Side-chain changes in a minibinder against a polyketide cyclase

The target was a polyketide cyclase from Planotetraspora.

Target sequence: MSSPSLPEPVAAYLRAKRAHDSEGLVGTLTEDAVIIDDGNRHQGADAIRAWNDEASKKVRATYDVKEVKEAGGRTLVSVEVGGDFPGSPVVLGFEFTVDGDKISALTIAP

Starting binder sequence: PSIDDYITELRAIIREIREAKRRTTDTDALEEYRRRARRKYSSFFRRFLSFVRRIRRRGDDESEGIADLTLLFKRVILRLYLGL

Modelled complex:
């Protein structure tokens, strides 16, 4: 049985993330989308753009998909994140909620 | 040092950043606290690697304790390097 493919907005999000392209990343989201990054909430285009820009300044991280699961209208992606930090790489959980052709919610957790 | 000592140290690093965020909204001050925390974490990580090597040479089974640290490592990395 083949692994489920990524919904297009999720694939687009990860391409933008790998490219450190904050405008492309925001383009994959609904207008009032929310991203929760280990309990820290970022809502709407301006906040998410600022969050992604700031993260890219700290580390030019790499993002490698290890596993994809679909459950209850959500896409759960295990992403190996690498970069110039002690303990690299680490695998993080990305849980996407897709609304039409865009992402309405993302939770990133250890 | 024991596994519990390392857990305590990681929790202290997380607490320091949380407390700094509660005390100020000054972006430059918060980045200075983060730089200090990153230095503490780098020193911690080197000491932790030496500890793990010693355990493995002796054949000690500390796998449960090291696994418990994995979640704390990821939280520190998220806060110091990846998004917070």
């Amino acid at each position: 049985m083949s692994s489920p493919s990524l919904p297009e907005p999720v694939a687009a999000y990860l391409r933008a993330k790998r490219a450190h392209d904050s405008e492309g990343l925001v383009g994959t989201l609904t207008e009032d989308a929310v991203i929760i990054d280990d309990g820290n909430r970022h809502q709407g285009a301006d906040a998410i753009r600022a969050w992604n820009d700031e993260a890219s300044k700290k580390v030019r991280a790499t993002y490698d998909v290890k596993e994809v699961k679909e459950a209850g209208g959500r896409t759960l992606v295990s992403v190996e994140v690498g970069g110039d930090f002690p303990g690299s790489p680490v695998v993080l959980g990305f849980e996407f909620t897709v609304d039409g052709d865009k992402i309405s919610a993302l939770t990133i957790a250890p | 040092p024991s596994i519990d000592d390392y857990i305590t140290e990681l929790r202290a690093i997380i607490r320091e950043i949380r407390e700094a965020k509660r005390r100020t909204t000054d972006t430059d001050a918060l980045e200075e606290y983060r730089r200090r925390a990153r230095r503490k974490y780098s020193s911690f990580f080197r000491r932790f690697l030496s500890f793990v090597r010693r355990i493995r040479r002796r054949g000690d089974d500390e796998s449960e304790g090291i696994a418990d640290l994995t979640l704390l490592f990821k939280r520190v990395i998220l806060r110091l390097y990846l998004g917070l």

Every structure and outcome here came from computer prediction, not from a laboratory measurement.

Trial 1. Y81->F changed the binder's third helix. Of the two, the starting design was the better predicted binder and remained the working design. Both rings lay against target V59, F85 and P86, but the variant lost a hydrogen bond from the binder's L84 backbone to target K58. The contacts gave no direct role for the missing hydroxyl.

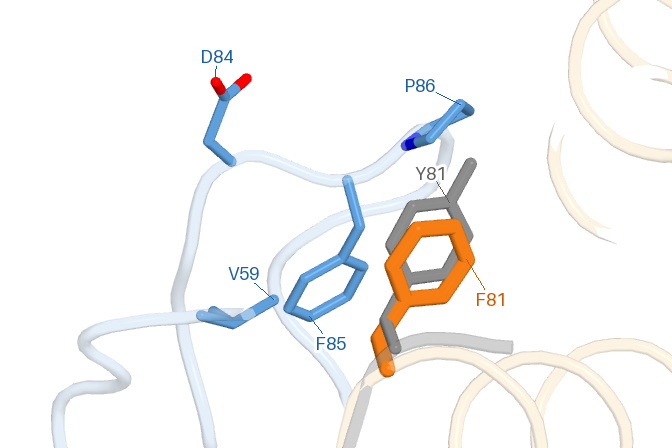
Y81->F beside target V59, D84, F85 and P86, with the old side chain gray, the new one orange and target residues blue. These views use one predicted model apiece and draw its polar contacts as dashes; the text follows the consensus of the predictions, so the two can differ.

Trial 2. F45->K, in the second helix, sharply lowered predicted affinity from the working design's baseline. F45 had covered target loop residues P86 and G87, and the variant could not be placed with confidence. That uncharged patch probably suited a flat ring better than a flexible, charged chain.

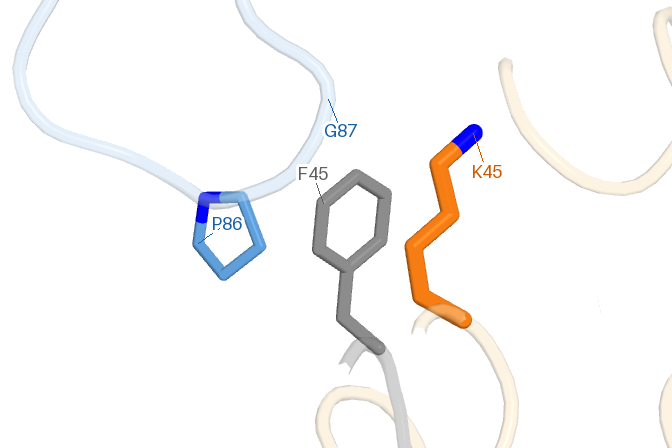
F45->K beside target P86 and G87.

Trial 3. Given F45->L, K74->M and R75->K together, the model expected greatly diminished binding. F45 had covered the target loop. In the third helix, K74 had touched target V90, L92 and P110 and hydrogen-bonded to the V91 backbone, while R75 had formed a salt bridge with target D38. No reliable complex emerged, and the blame could not be divided.

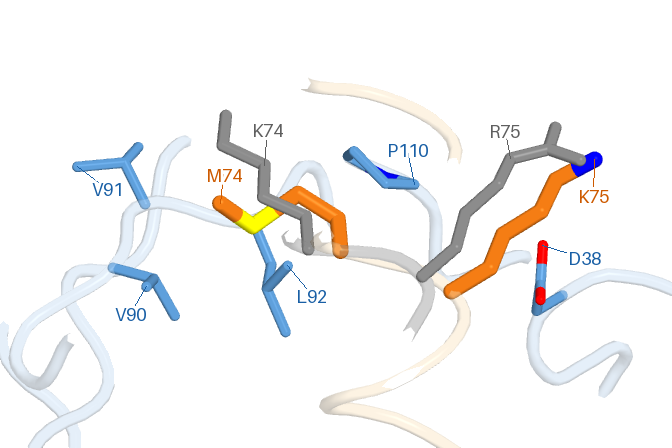
K74->M and R75->K among target D38, V90, V91, L92 and P110.

Trial 4. L78->K, L80->R and L82->Y produced a variant that the working design far surpassed in predicted binding. In the third helix, L78 had rested on target D38, L92 and P110, and L80 had only grazed K58. L82, in the tail, had met target V81 and F85. The new binding mode was uncertain. Putting charge or bulk into largely nonpolar contacts may have been costly, but no substitution was isolated.

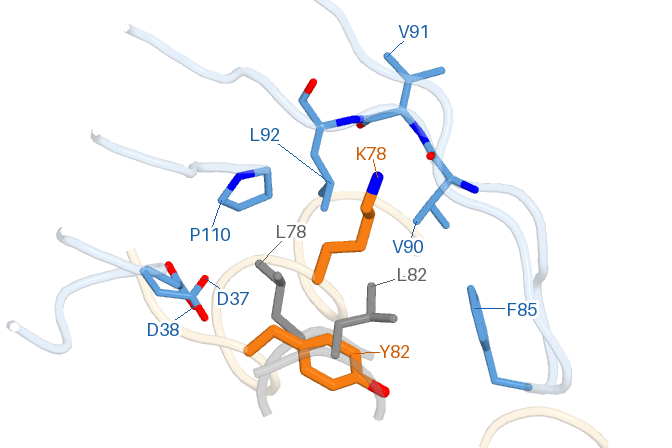
L82->Y and L78->K, laid onto the earlier design's pose, near target D37, D38, F85, V90, V91, L92 and P110.

Trial 5. K21->P, R34->E and F45->Y kept predicted affinity near baseline, and the working design stood. Position 21, in the first helix, lost a marginal contact with target N40. In the second helix, E34 turned a like-charge approach to target K58 into a salt bridge but neared the similarly charged E54. Y45 still covered P86 and G87, suggesting that another aromatic ring could serve there. Binder K74 lost contact with target V90, so gains and losses may have cancelled.

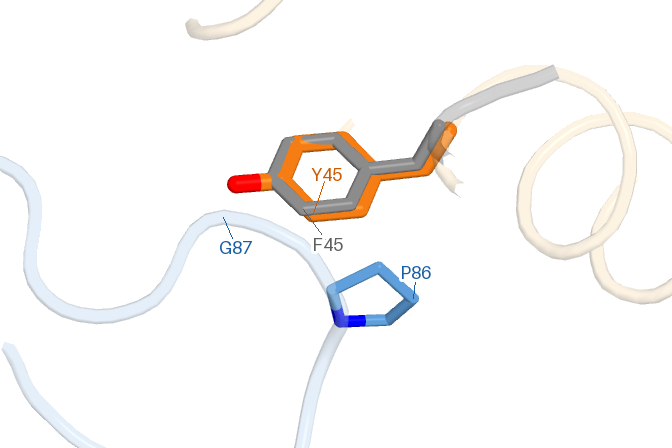
F45->Y beside target P86 and G87.

Trial 6. With S42->D, F45->L and Y81->M, the model expected much poorer binding. S42, in the second helix, had brushed target P86, against which F45 and Y81 had both packed. The variant had no dependable placement. Removing two rings and adding a charge around one proline was a plausible cause, though the individual effects were unknown.

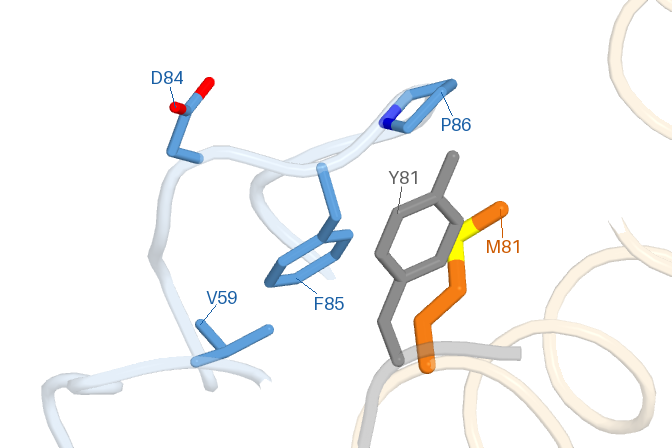
Y81->M near target V59, D84, F85 and P86.

Trial 7. Between the working design and its I77->F variant, the working design was by far the better predicted binder. I77, in the third helix, had fitted against target F85 and V90. Phenylalanine kept the nonpolar character, yet no confident complex formed, so the space was probably too tight or the wrong shape for a ring.

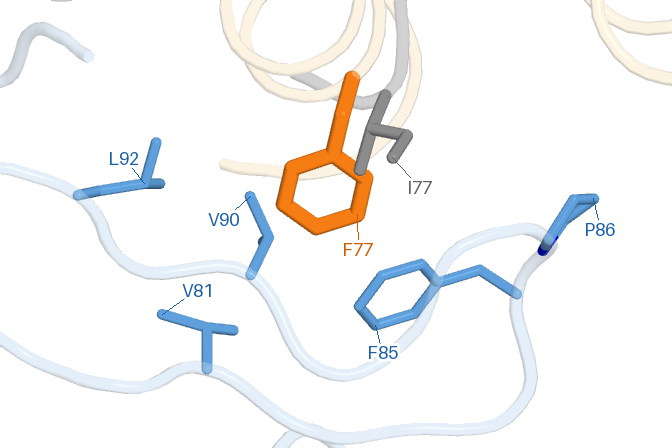
I77->F among target V81, F85, P86, V90 and L92.

Trial 8. K74->H lowered predicted affinity relative to the working design. Histidine kept the packing on target V90, L92 and P110 and the hydrogen bond to the V91 backbone. Binder L84 lost its backbone bond to target K58, but nothing at position 74 itself explained the decline.

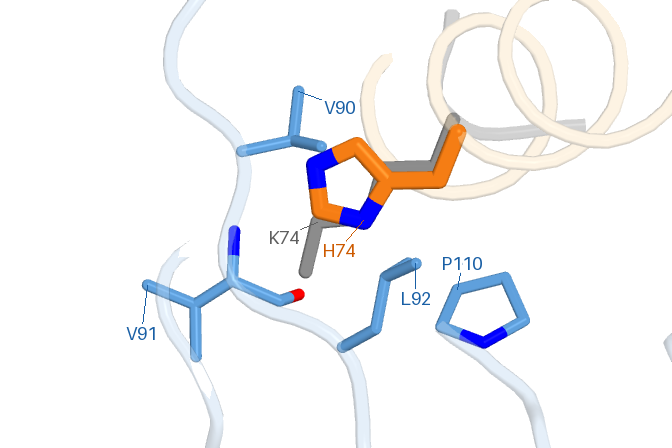
K74->H beside target V90, V91, L92 and P110.

Trial 9. Given L80->M, the model expected markedly diminished binding. Either side chain made only glancing contact with target K58, while binder L84 lost its packing on target N40 and its backbone bond to K58. The effect may have been indirect, with leucine helping to position the end of the third helix.

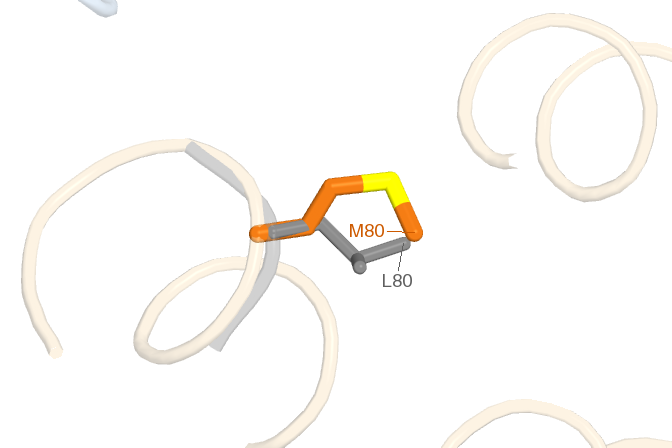
L80->M, with no target residue close enough to be drawn.

Trial 10. L80->D also left the working design far ahead in predicted binding. The D80 backbone gained a hydrogen bond to target K58, binder R38 gained a salt bridge and a hydrogen bond with target D84, and R75 packed on target D38. Binder R34 moved away from K58, and Y41 lost its bond to the target's P86 backbone. These contacts did not account for so large a drop. Aspartate is poor at forming helices, and both replacements of L80 may have disturbed the binder's own structure.

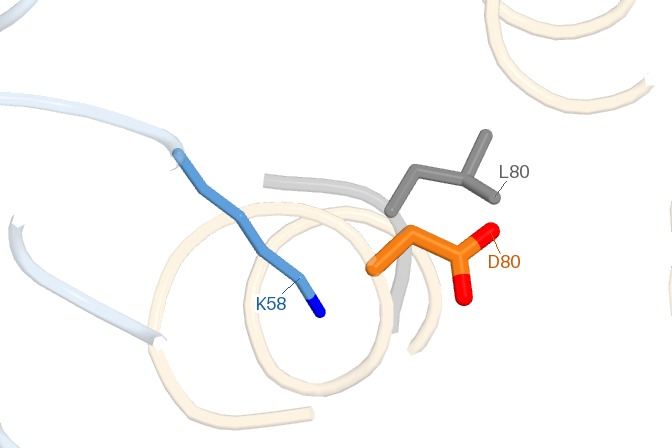
L80->D near target K58.

Trial 11. R79->K, in the third helix, raised predicted affinity, and the variant became the working design. Lysine retained the salt bridge with target D38, while the tail rearranged. The backbone of binder L84 bonded to target N40 instead of K58, its packing moved from N40 to W51, and binder G83 lost its bond to W51. The smaller charged group may have let the tail settle more favorably.

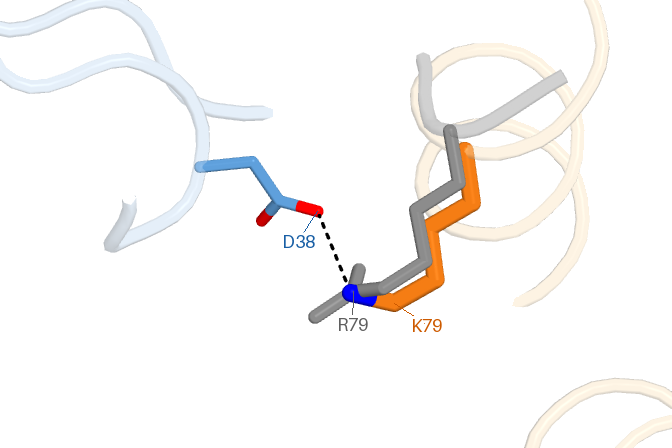
R79->K beside target D38.

Trial 12. With Y81->Q, the model expected far weaker binding than for the new working design. Tyrosine had contacted target F85 and P86, whereas glutamine reached only F85. Binder Y41 also lost its hold on P86, and F45 left G87, although F73 gained contact there. A polar chain seemed a poor replacement for a broad ring against this nonpolar loop.

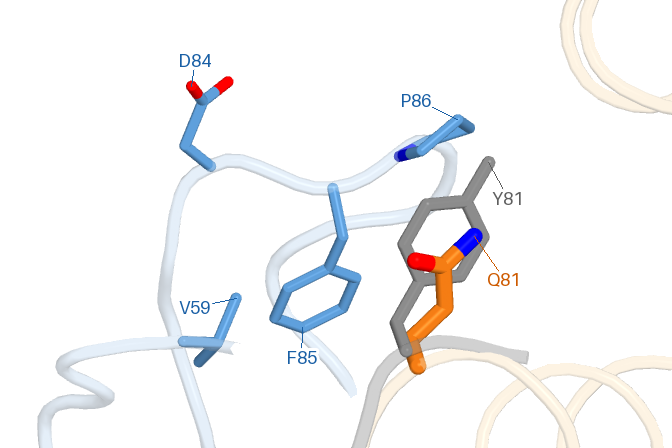
Y81->Q near target V59, D84, F85 and P86.

Trial 13. L84->N changed the last residue. Neither the variant nor the working design was clearly the better predicted binder, and the substitution was set aside. Leucine had packed on target W51 and A55, with a backbone bond to N40. Asparagine lay against N40, bonded through its backbone to target D37, N40 and H42, and bonded through its side chain to the D37 backbone. Polar contacts apparently made up for the lost nonpolar ones.

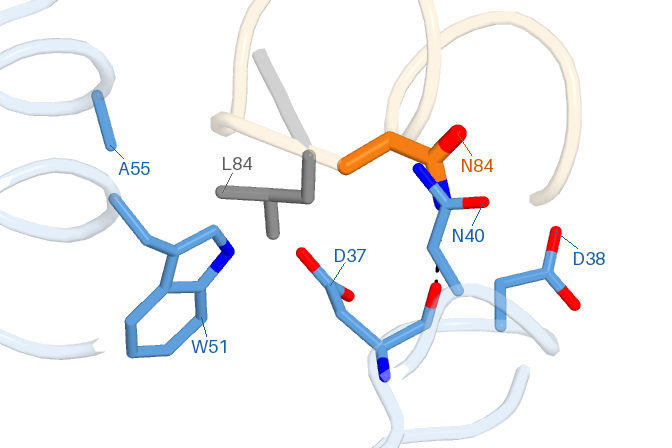
L84->N among target D37, D38, N40, W51 and A55.

Trial 14. K74->I, I77->F and G83->Q together steeply reduced predicted affinity. K74 had bonded to the target's V91 backbone, which an isoleucine side chain cannot do. I77 had packed on target F85 and V90, and G83, in the tail, had skimmed K58. The variant's placement was unreliable. I77->F had been very damaging alone and might have sufficed here.

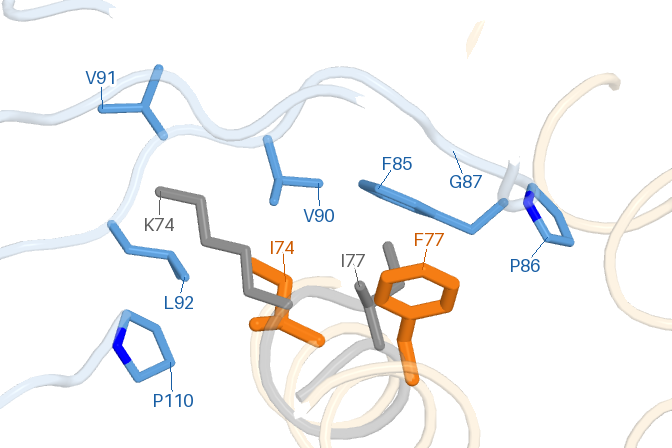
K74->I and I77->F near target F85, P86, G87, V90, V91, L92 and P110.

Trial 15. Given R34->I, L78->M and L84->N, the model expected improved binding, and all three entered the working design. I34 made no consistent target contact, removing a positive charge near target K58, although binder K21 now approached that lysine. M78 kept leucine's contacts with target D38, L92 and P110 and extended to I108 and A109. N84 again bonded to target D37, N40 and H42. Since L84->N alone had changed little, the gain plausibly came from methionine's longer reach, the removal of R34, or the combination.

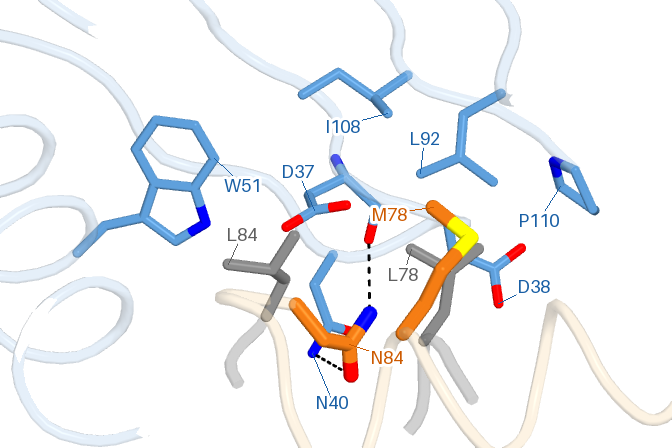
L84->N and L78->M among target D37, D38, N40, W51, L92, I108 and P110.

Trial 16. K74->E, Y81->F and L82->V gave a variant about level with the working design in predicted binding, and none was kept. E74 still touched target V90 and P110 but lost L92 and the V91 hydrogen bond. F81 held target F85 and P86 but not V59, while V82 added F85 to its contact with target V81. Along the second helix, L49 gained target P86 and G87, Y41 left P86, F45 left G87, and E31 neared target E54. Y81->F had been unfavorable alone, so compensation or the changed background may have mattered.

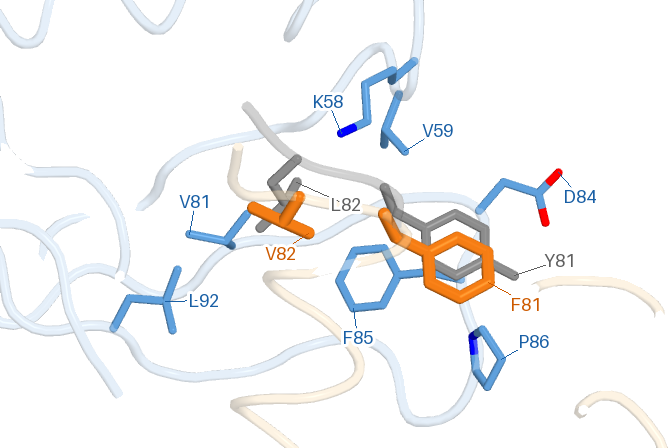
Y81->F and L82->V near target K58, V59, V81, D84, F85, P86 and L92.

Trial 17. L71->Y, in the third helix, lifted predicted affinity above baseline and was carried forward. Both residues packed on target P110, but tyrosine offered an aromatic face, which often pairs well with proline. The second helix's contacts shifted as in trial 16, with L49 covering target P86 and G87. That shift had brought no net gain there, making the new ring the likelier explanation.

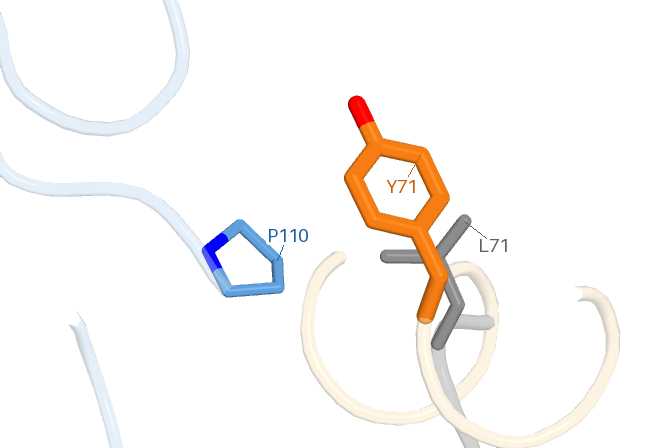
L71->Y beside target P110.

This last variant was the best design overall, carrying R34->I, L71->Y, L78->M, R79->K and L84->N. Its interface was modelled with confidence, and its predicted binding was far better than that of the start.

Final binder sequence: PSIDDYITELRAIIREIREAKRRTTDTDALEEYIRRARRKYSSFFRRFLSFVRRIRRRGDDESEGIADLTYLFKRVIMKLYLGN

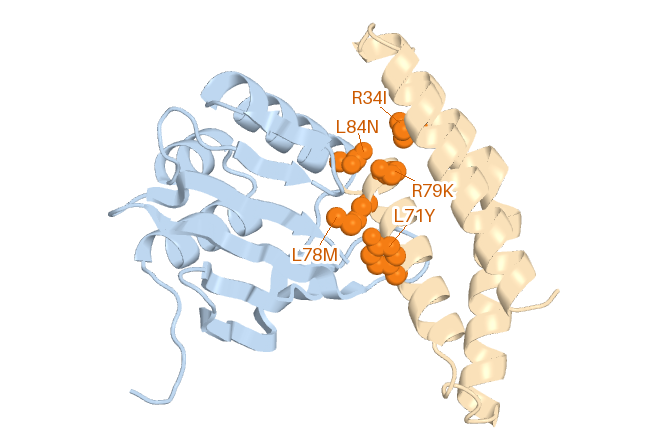
The final complex, with the target pale blue, the binder pale orange and the side chains that differed from the start as orange spheres.

The predictions favored nonpolar coverage of two target surfaces. The F85 to G87 loop was best served by aromatic rings at binder positions 45 and 81, preferably tyrosine at 81, and by isoleucine at 77, with L49, F73 and L82 adding contact. The surface around target L92 and P110 suited tyrosine at binder position 71, methionine at 78, and lysine at 74, which also bonded to the target's V91 backbone. Target D38 paired with positive side chains at binder positions 75 and 79, with lysine preferred at 79. Position 84 accepted either leucine against target W51 or asparagine bonding near D37 and N40, and position 34 needed no charge.

The predictions argued against lysine at binder position 45, glutamine at 81, a bulky ring at 77 and histidine at 74. They also favored keeping L80, despite its slight contact with the target, and gave no reason to pursue extra hydrogen bonds or salt bridges for their own sake.